# Editing a nanobody against an actinomycete glutaredoxin

A tyrosine on one of the target's helices is the landmark of this site, offering a ring to pack against and a hydroxyl for hydrogen bonding. The target is a glutaredoxin from Actinomycetes, and the binder is a nanobody, numbered sequentially along its chain. All structures and binding changes here are computed, not measured.

Target: MSGSQPSERSLGTVRPREHHDPRRRVTLVTAPACHLCEDAYTLLTERAEQGLLQLTVVEMQSPQGESLIARHRPPLFPMVLLDDRLLSCGRLSRGKLDRVLESPV

Starting nanobody: QVQLVESGGGLVQPGGSLRLSCAASGSVNSIDNAGWYRQAPGEQRESVASMKSDGSTSYADSVKGRFTISRDNAKNTVALQMNSLKPEDTAVYYCHAYLRIGYTRELYWGQGTQVTVSS

A model of the two together, with the target as the first chain:
């Protein structure tokens, strides 16, 4: 950090590099009136703001949400995908998420 | 294209005030959770202020009572009123917001605006 220009390359930017972003992609599919969805949203937004992942939130009633539900058939909400693979349904574990984010891609 | 555009940064004397503004442009239905981060040279980025879609706010201890986050949902803007500025508030300030476009929310960041508090 100290030997580089921190604002441009190291830690000064959280914007995804659209083409070769090394960050894990997380999709959160939410249902209406869903406390666990709000908990997951809070946790995932914290990690995204730290630059650890890029987050897309999709509502279940959308065309994209309906497609993801048909594909993964989650028994519970929220559904969380990591790099397009099912990570969890229902309560999102902070510990599990952090372990996965530490794993090499 | 959808983007967040920041304005209002600049040079100010200690004790002065600045108002930062962040406008969502493009086809955006609404702003969901939003906030401001700052990063000073050689330091990690820190959260300064945030506001959830329900209007609840959170502030870093170092800015409580001096900074106020607000939003204008009709104009899709978020603002940070910064009063009683101190040299330690010198940093690049970044707006961030989850922008709802249809049924999808994604995180967007502004380009950053420099705030310098110096005699």

That tyrosine is target Tyr41, and the binder's CDR1 meets it with Asp32 and Asn33. CDR3 reaches the target's helical Thr45, Ala48 and Glu49 and runs along its strand from Leu55 to Glu59, while framework Tyr37 and Trp109 rest against target Glu49. Each mutant is compared with the template, meaning the best design so far.

## Asp33 and Phe98

With aspartate in place of Asn33 and phenylalanine in place of Tyr98, one would expect weaker binding than the template's. Asp33 hydrogen-bonds to target Tyr41, where asparagine only packed, and Phe98 in CDR3 trades target Thr45 for Val57. The binder shifts and gains a backbone bond to target Leu55, but Asp32 loses Tyr41 and Glu106 loses its bond to target Thr56, which may outweigh the gains.

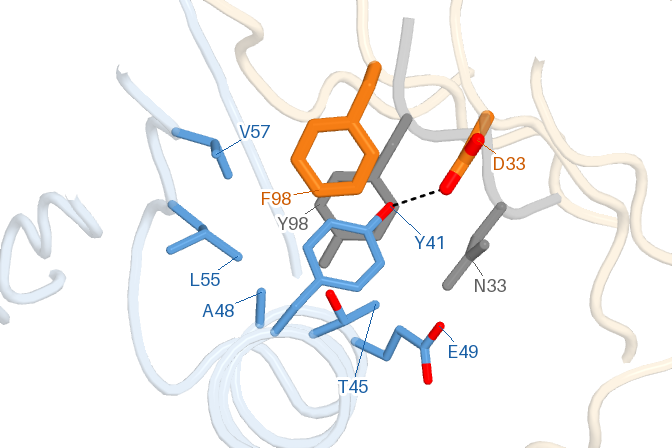
Phe98 and Asp33 near target Tyr41, Thr45 and Leu55, with old side chains gray, new ones orange and target residues blue. The close-ups each come from a single predicted structure, whose polar contacts are dashed; the text goes by what most predictions agree on, which may be fewer bonds.

## Gly32 and Phe107

The binder with glycine in place of Asp32 and phenylalanine in place of Leu107 is predicted to bind far less avidly. Glycine cannot supply Asp32's side-chain bond to target Tyr41, and CDR3 now carries a ring where leucine met target Ala48. No reliable pose emerges, so the cause stays open.

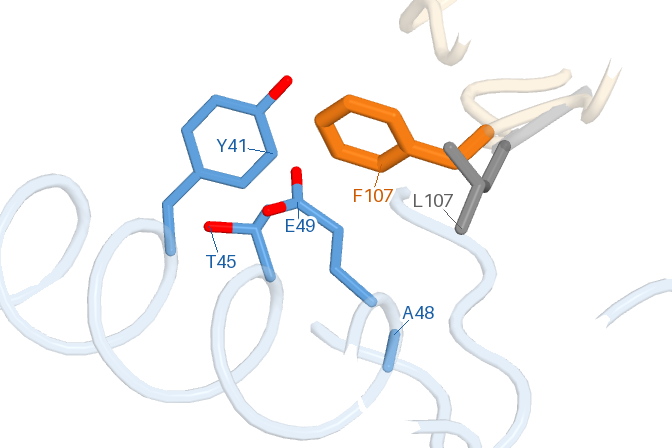
Phe107, overlaid on the template's pose, near target Thr45, Ala48 and Glu49.

## Asp33, Leu98 and Val104

The model suggests that aspartate in place of Asn33, leucine in place of Tyr98 and valine in place of Thr104 leave affinity lower. Tyr98 spans target Tyr41, Thr45 and Leu55, and leucine may cover that patch poorly. The mutant's placement is too uncertain to check this.

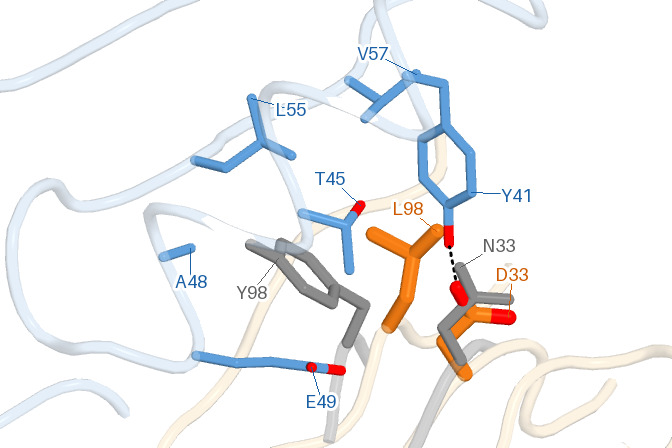
Leu98 and Asp33 with target Tyr41, Thr45 and Leu55.

## Ile98, Asp103 and Phe107

Given isoleucine in place of Tyr98, aspartate in place of Tyr103 and phenylalanine in place of Leu107, one would expect weaker binding. Two CDR3 rings disappear, including the one lying against target Glu59 and Ser62. Aspartate could repel Glu59, though no dependable pose supports that inference.

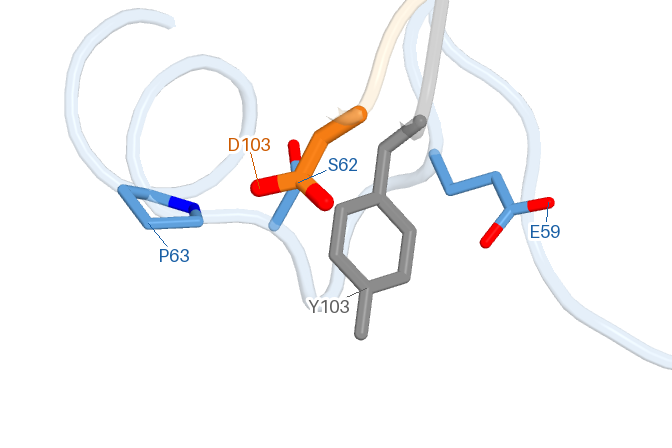
Asp103 with target Glu59, Ser62 and Pro63.

## Gly32, Phe98 and Asp103

A binder with glycine in place of Asp32, phenylalanine in place of Tyr98 and aspartate in place of Tyr103 is expected to bind much less avidly. It gives up side chains that held target Tyr41 and Glu59, perhaps loosening both ends of the interface. Again, the model cannot place it with confidence.

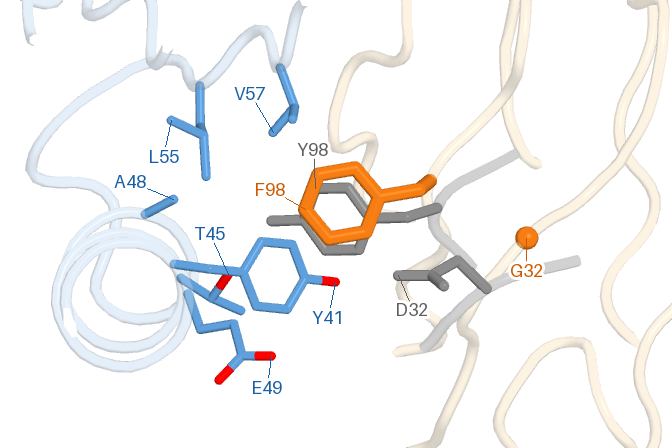
Phe98 and Gly32 with target Tyr41, Thr45 and Leu55.

## Phe98 and Val104

The model suggests that phenylalanine in place of Tyr98 and valine in place of Thr104 raise affinity. Phe98 keeps target Thr45 and Leu55 but leaves Tyr41. Val104, like threonine, only grazes the target's strand and Gln64. Both edits remove a hydroxyl, which may make burial cheaper, but the contacts show no clear gain. This mutant becomes the template.

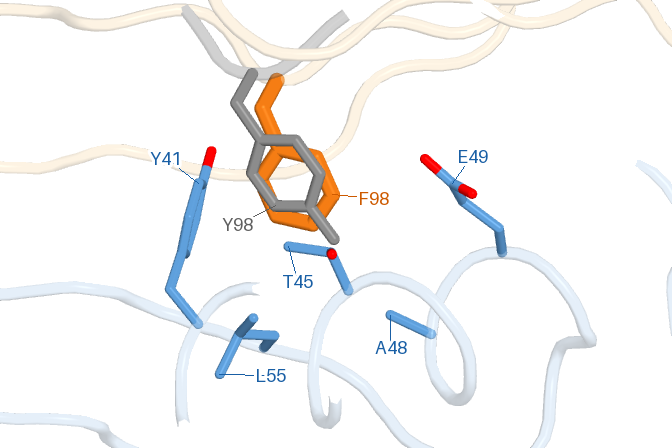
Phe98 with target Tyr41, Thr45 and Leu55.

## Asp33, Ser34 and Ser103

With aspartate in place of Asn33, serine in place of Ala34 and serine in place of Tyr103, one would expect much weaker binding. Tyr103 packed against target Glu59, Ser62 and Pro63 and made a backbone bond to Glu59. Serine retains only a glancing touch, a plausible source of the drop. As the binder shifts, Asp33 takes over Asp32's bond to target Tyr41, while Ser34 makes no lasting contact.

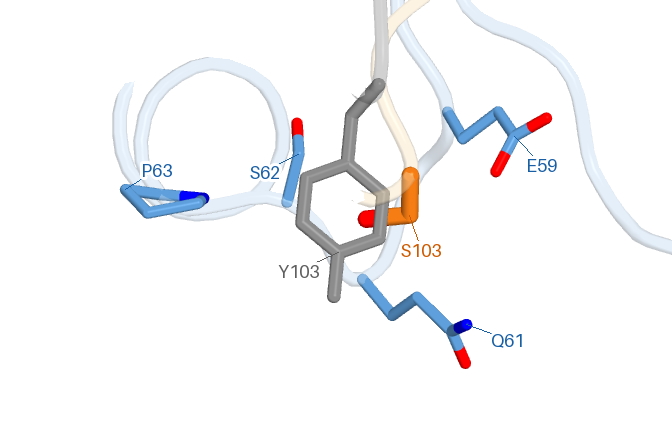
Ser103 with target Glu59, Ser62 and Pro63.

## Lys100 and Gln108

The binder with lysine in place of Arg100 and glutamine in place of Tyr108 is predicted to bind far less avidly. Lysine keeps the positive charge but loses arginine's salt bridge to target Glu59, and the shifted CDR3 lets go of target Thr56. Neither residue at 108 holds the target, so any effect there is probably indirect.

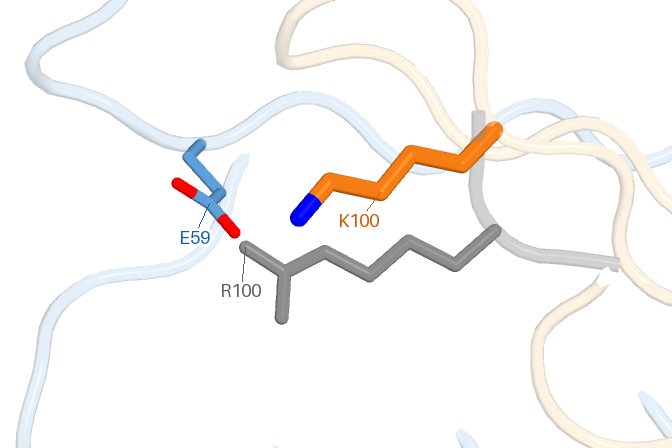
Lys100 and target Glu59.

## Val98 and Trp108

The model suggests that valine in place of Phe98 and tryptophan in place of Tyr108 lower affinity. Valine only brushes target Tyr41 and seems too short to reach Thr45 and Leu55 as the ring did. Trp108 finds target Gln54, but this and other contacts gained as the binder moves apparently fail to compensate.

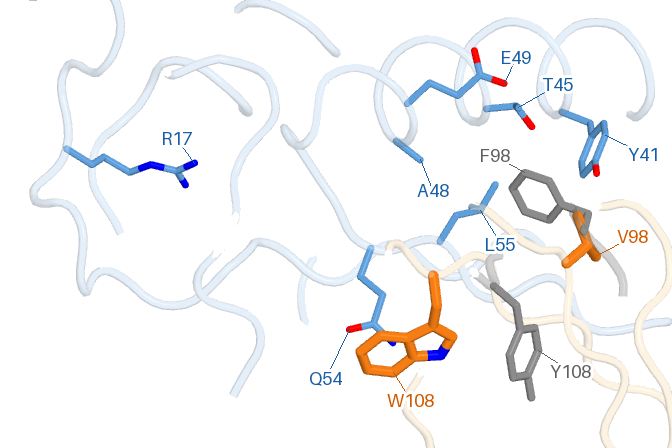
Val98 and Trp108 with target Tyr41, Thr45, Gln54 and Leu55.

## Asp33, Gly54 and Phe107

With aspartate in place of Asn33, glycine in place of Asp54 and phenylalanine in place of Leu107, one would expect tighter binding. Phe107 keeps leucine's contacts with target Ala48 and Glu49 and adds a backbone bond to Leu55. In the shifted pose, Val104 settles against target Thr56, Val58 and Gln64, and Asp33 bonds to Tyr41, while Asp32 and Glu106 lose their hydrogen bonds. Binder position 54, in CDR2, has no steady contact either way.

Closer packing along the strand may help, but losing mutants showed similar rearrangements, so no single contact explains the gain. This is the new template.

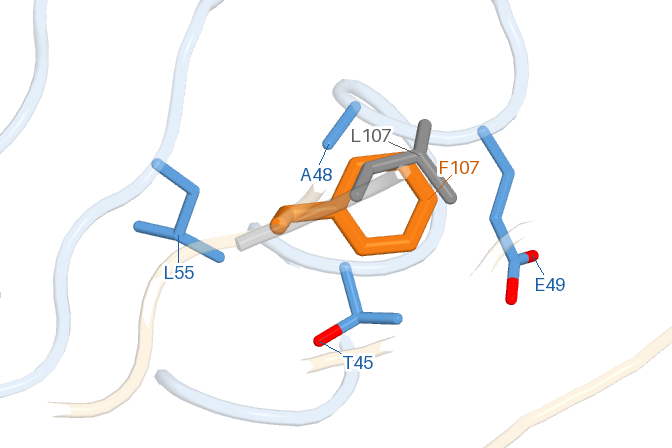
Phe107 with target Ala48, Glu49 and Leu55.

## Asn96 and Pro107

A binder with asparagine in place of His96 and proline in place of Phe107 is expected to bind much less avidly. Both original rings lay against target Glu49. Proline also lacks a backbone NH and could disrupt pairing with target Leu55, although no trustworthy pose is available.

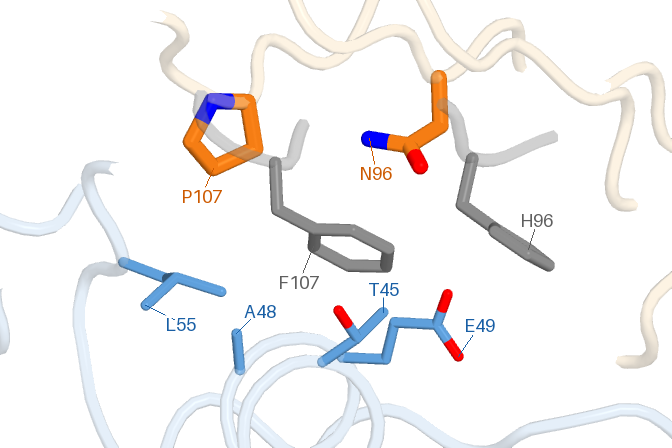
Pro107 and Asn96 with target Ala48, Glu49 and Leu55.

## Arg33, Tyr105 and Ala106

The model suggests that arginine in place of Asp33, tyrosine in place of Arg105 and alanine in place of Glu106 leave affinity far lower. The original residues engaged target Tyr41, Val57 and Thr56, respectively. Disturbing the helix and strand contacts together may be too much, but the structure is too uncertain to apportion blame.

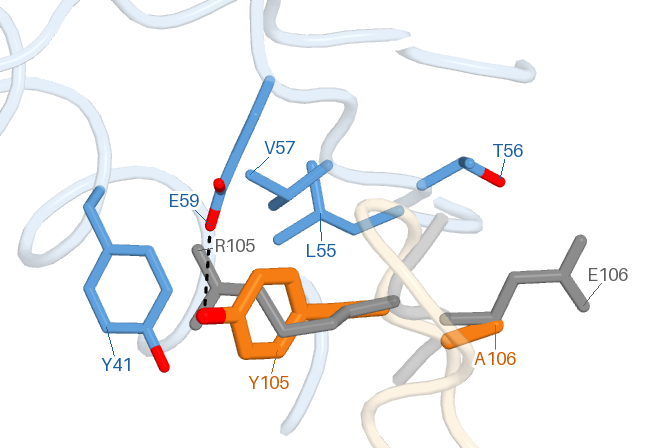
Tyr105 and Ala106 with target Thr56 and Val57.

## Trp98 and Gly103

Given tryptophan in place of Phe98 and glycine in place of Tyr103, one would expect much weaker binding. In this template, Phe98 sits among target Tyr41, Thr45, Leu55 and Val57, where a larger ring might not fit. Glycine removes the side chain covering target Ser62 and Pro63. Without a credible pose, either explanation remains possible.

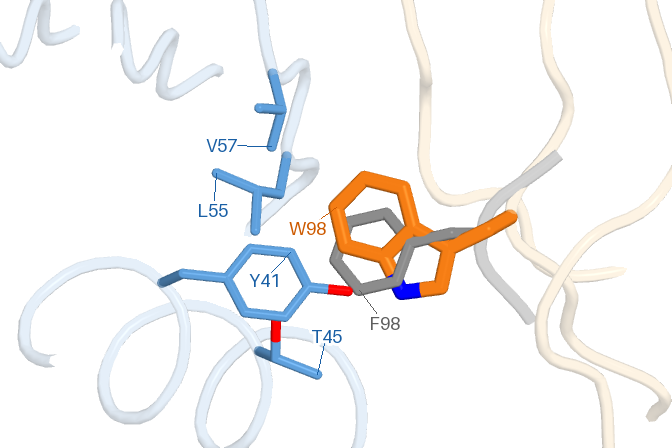
Trp98 with target Tyr41, Thr45, Leu55 and Val57.

## Val96, Lys100 and Ser107

The binder with valine in place of His96, lysine in place of Arg100 and serine in place of Phe107 is predicted to bind far less avidly. Ser107 keeps the backbone bond to target Leu55 and adds polar bonds there and at Gln54, but the ring packing of positions 96 and 107 against target Ala48 and Glu49 disappears. Hydrogen bonds seem a poor substitute for that coverage. Arg100 was by now only skimming target Glu59, so lysine has little direct contact to lose.

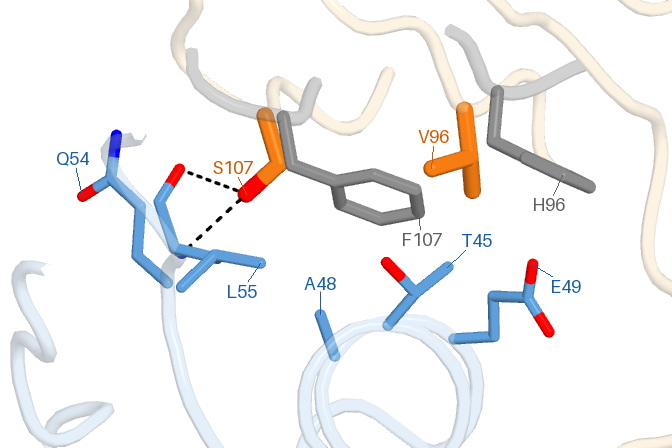
Ser107 and Val96 with target Ala48, Glu49, Gln54 and Leu55.

## Gly32 and Ser34

The model suggests that glycine in place of Asp32 and serine in place of Ala34 raise affinity, so both edits are kept. The binder shifts, but neither CDR1 position holds the target before or after, and contacts do not explain the gain. Gly32 appeared in losing mutants when Asp32 still bonded to target Tyr41. Asp33 now does that job, which may make Asp32 dispensable.

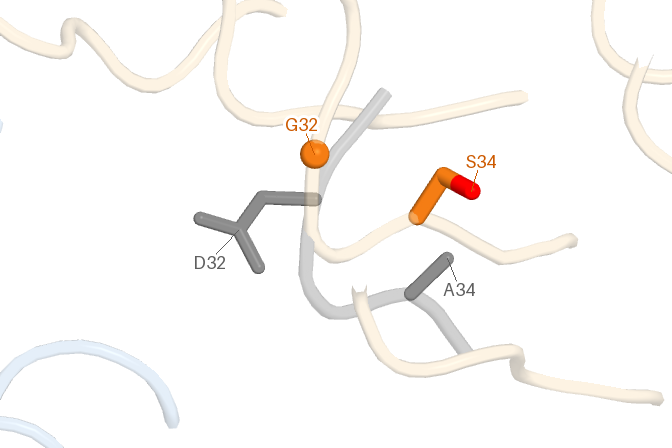
Gly32 and Ser34, with no target residue near enough to draw.

## Leu98, Asn103 and Ile104

With leucine in place of Phe98, asparagine in place of Tyr103 and isoleucine in place of Val104, one would expect much weaker binding. Leu98 keeps target Tyr41 but loses Thr45 and Leu55, and Ile104 keeps target Gln64 but loses Val58. Asn103 still meets target Ser62 and Pro63. Phe107 slides from target Ala48 and Glu49 toward Tyr41, suggesting a poorer hydrophobic fit despite a few new contacts.

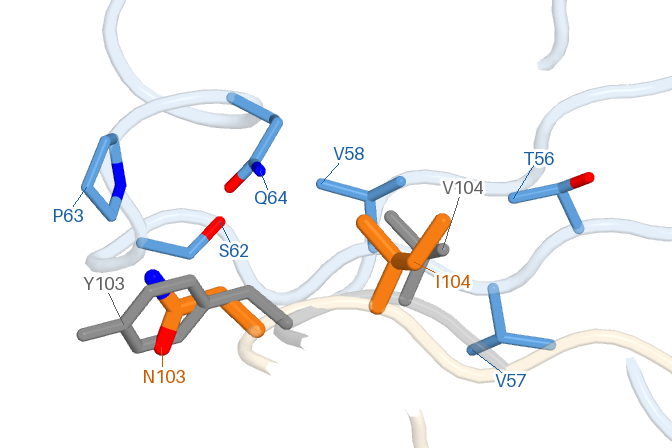
Asn103 and Ile104 with target Val58, Ser62, Pro63 and Gln64.

## What the target wants from a binder

The best design carries Gly32, Asp33, Ser34, Gly54, Phe98, Val104 and Phe107. It is predicted to bind far more tightly than the starting nanobody, with a confidently modelled interface.

Final nanobody: QVQLVESGGGLVQPGGSLRLSCAASGSVNSIGDSGWYRQAPGEQRESVASMKSGGSTSYADSVKGRFTISRDNAKNTVALQMNSLKPEDTAVYYCHAFLRIGYVREFYWGQGTQVTVSS

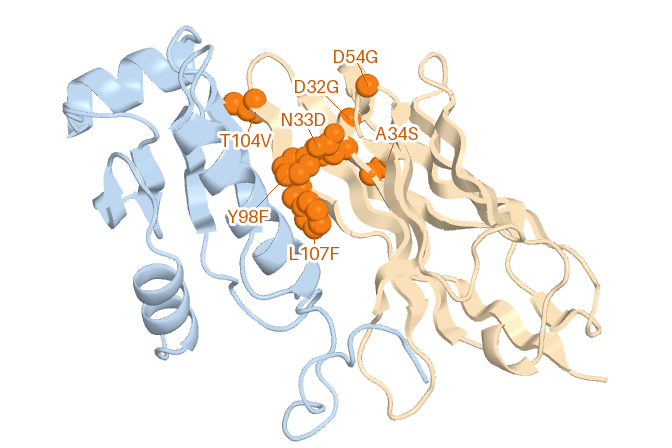
The final complex, with the target pale blue, the binder pale orange and side chains that differ from the start as orange spheres.

No edit was tried alone, so these preferences are inferred from combinations. On the helix, the predictions favor a hydrogen-bonding partner for target Tyr41, here Asp33, and a phenylalanine at binder position 98 spanning target Tyr41, Thr45 and Leu55. They also favor rings around target Ala48 and Glu49, supplied by His96, Phe107 and framework Tyr37 and Trp109.

Along the strand, they favor backbone pairing from binder positions 105 and 107 to target Val57 and Leu55, with Glu106 against target Thr56. Beyond that, a compact hydrophobic Val104 suits target Val58 and Gln64, and Tyr103 covers target Ser62 and Pro63.

The edits to avoid, each seen only in mutants predicted to bind more weakly, are aliphatic residues or tryptophan at 98, smaller residues at 96 or 103, lysine at 100, and proline or serine at 107. Extra hydrogen bonds do not appear to pay for lost ring packing at this site.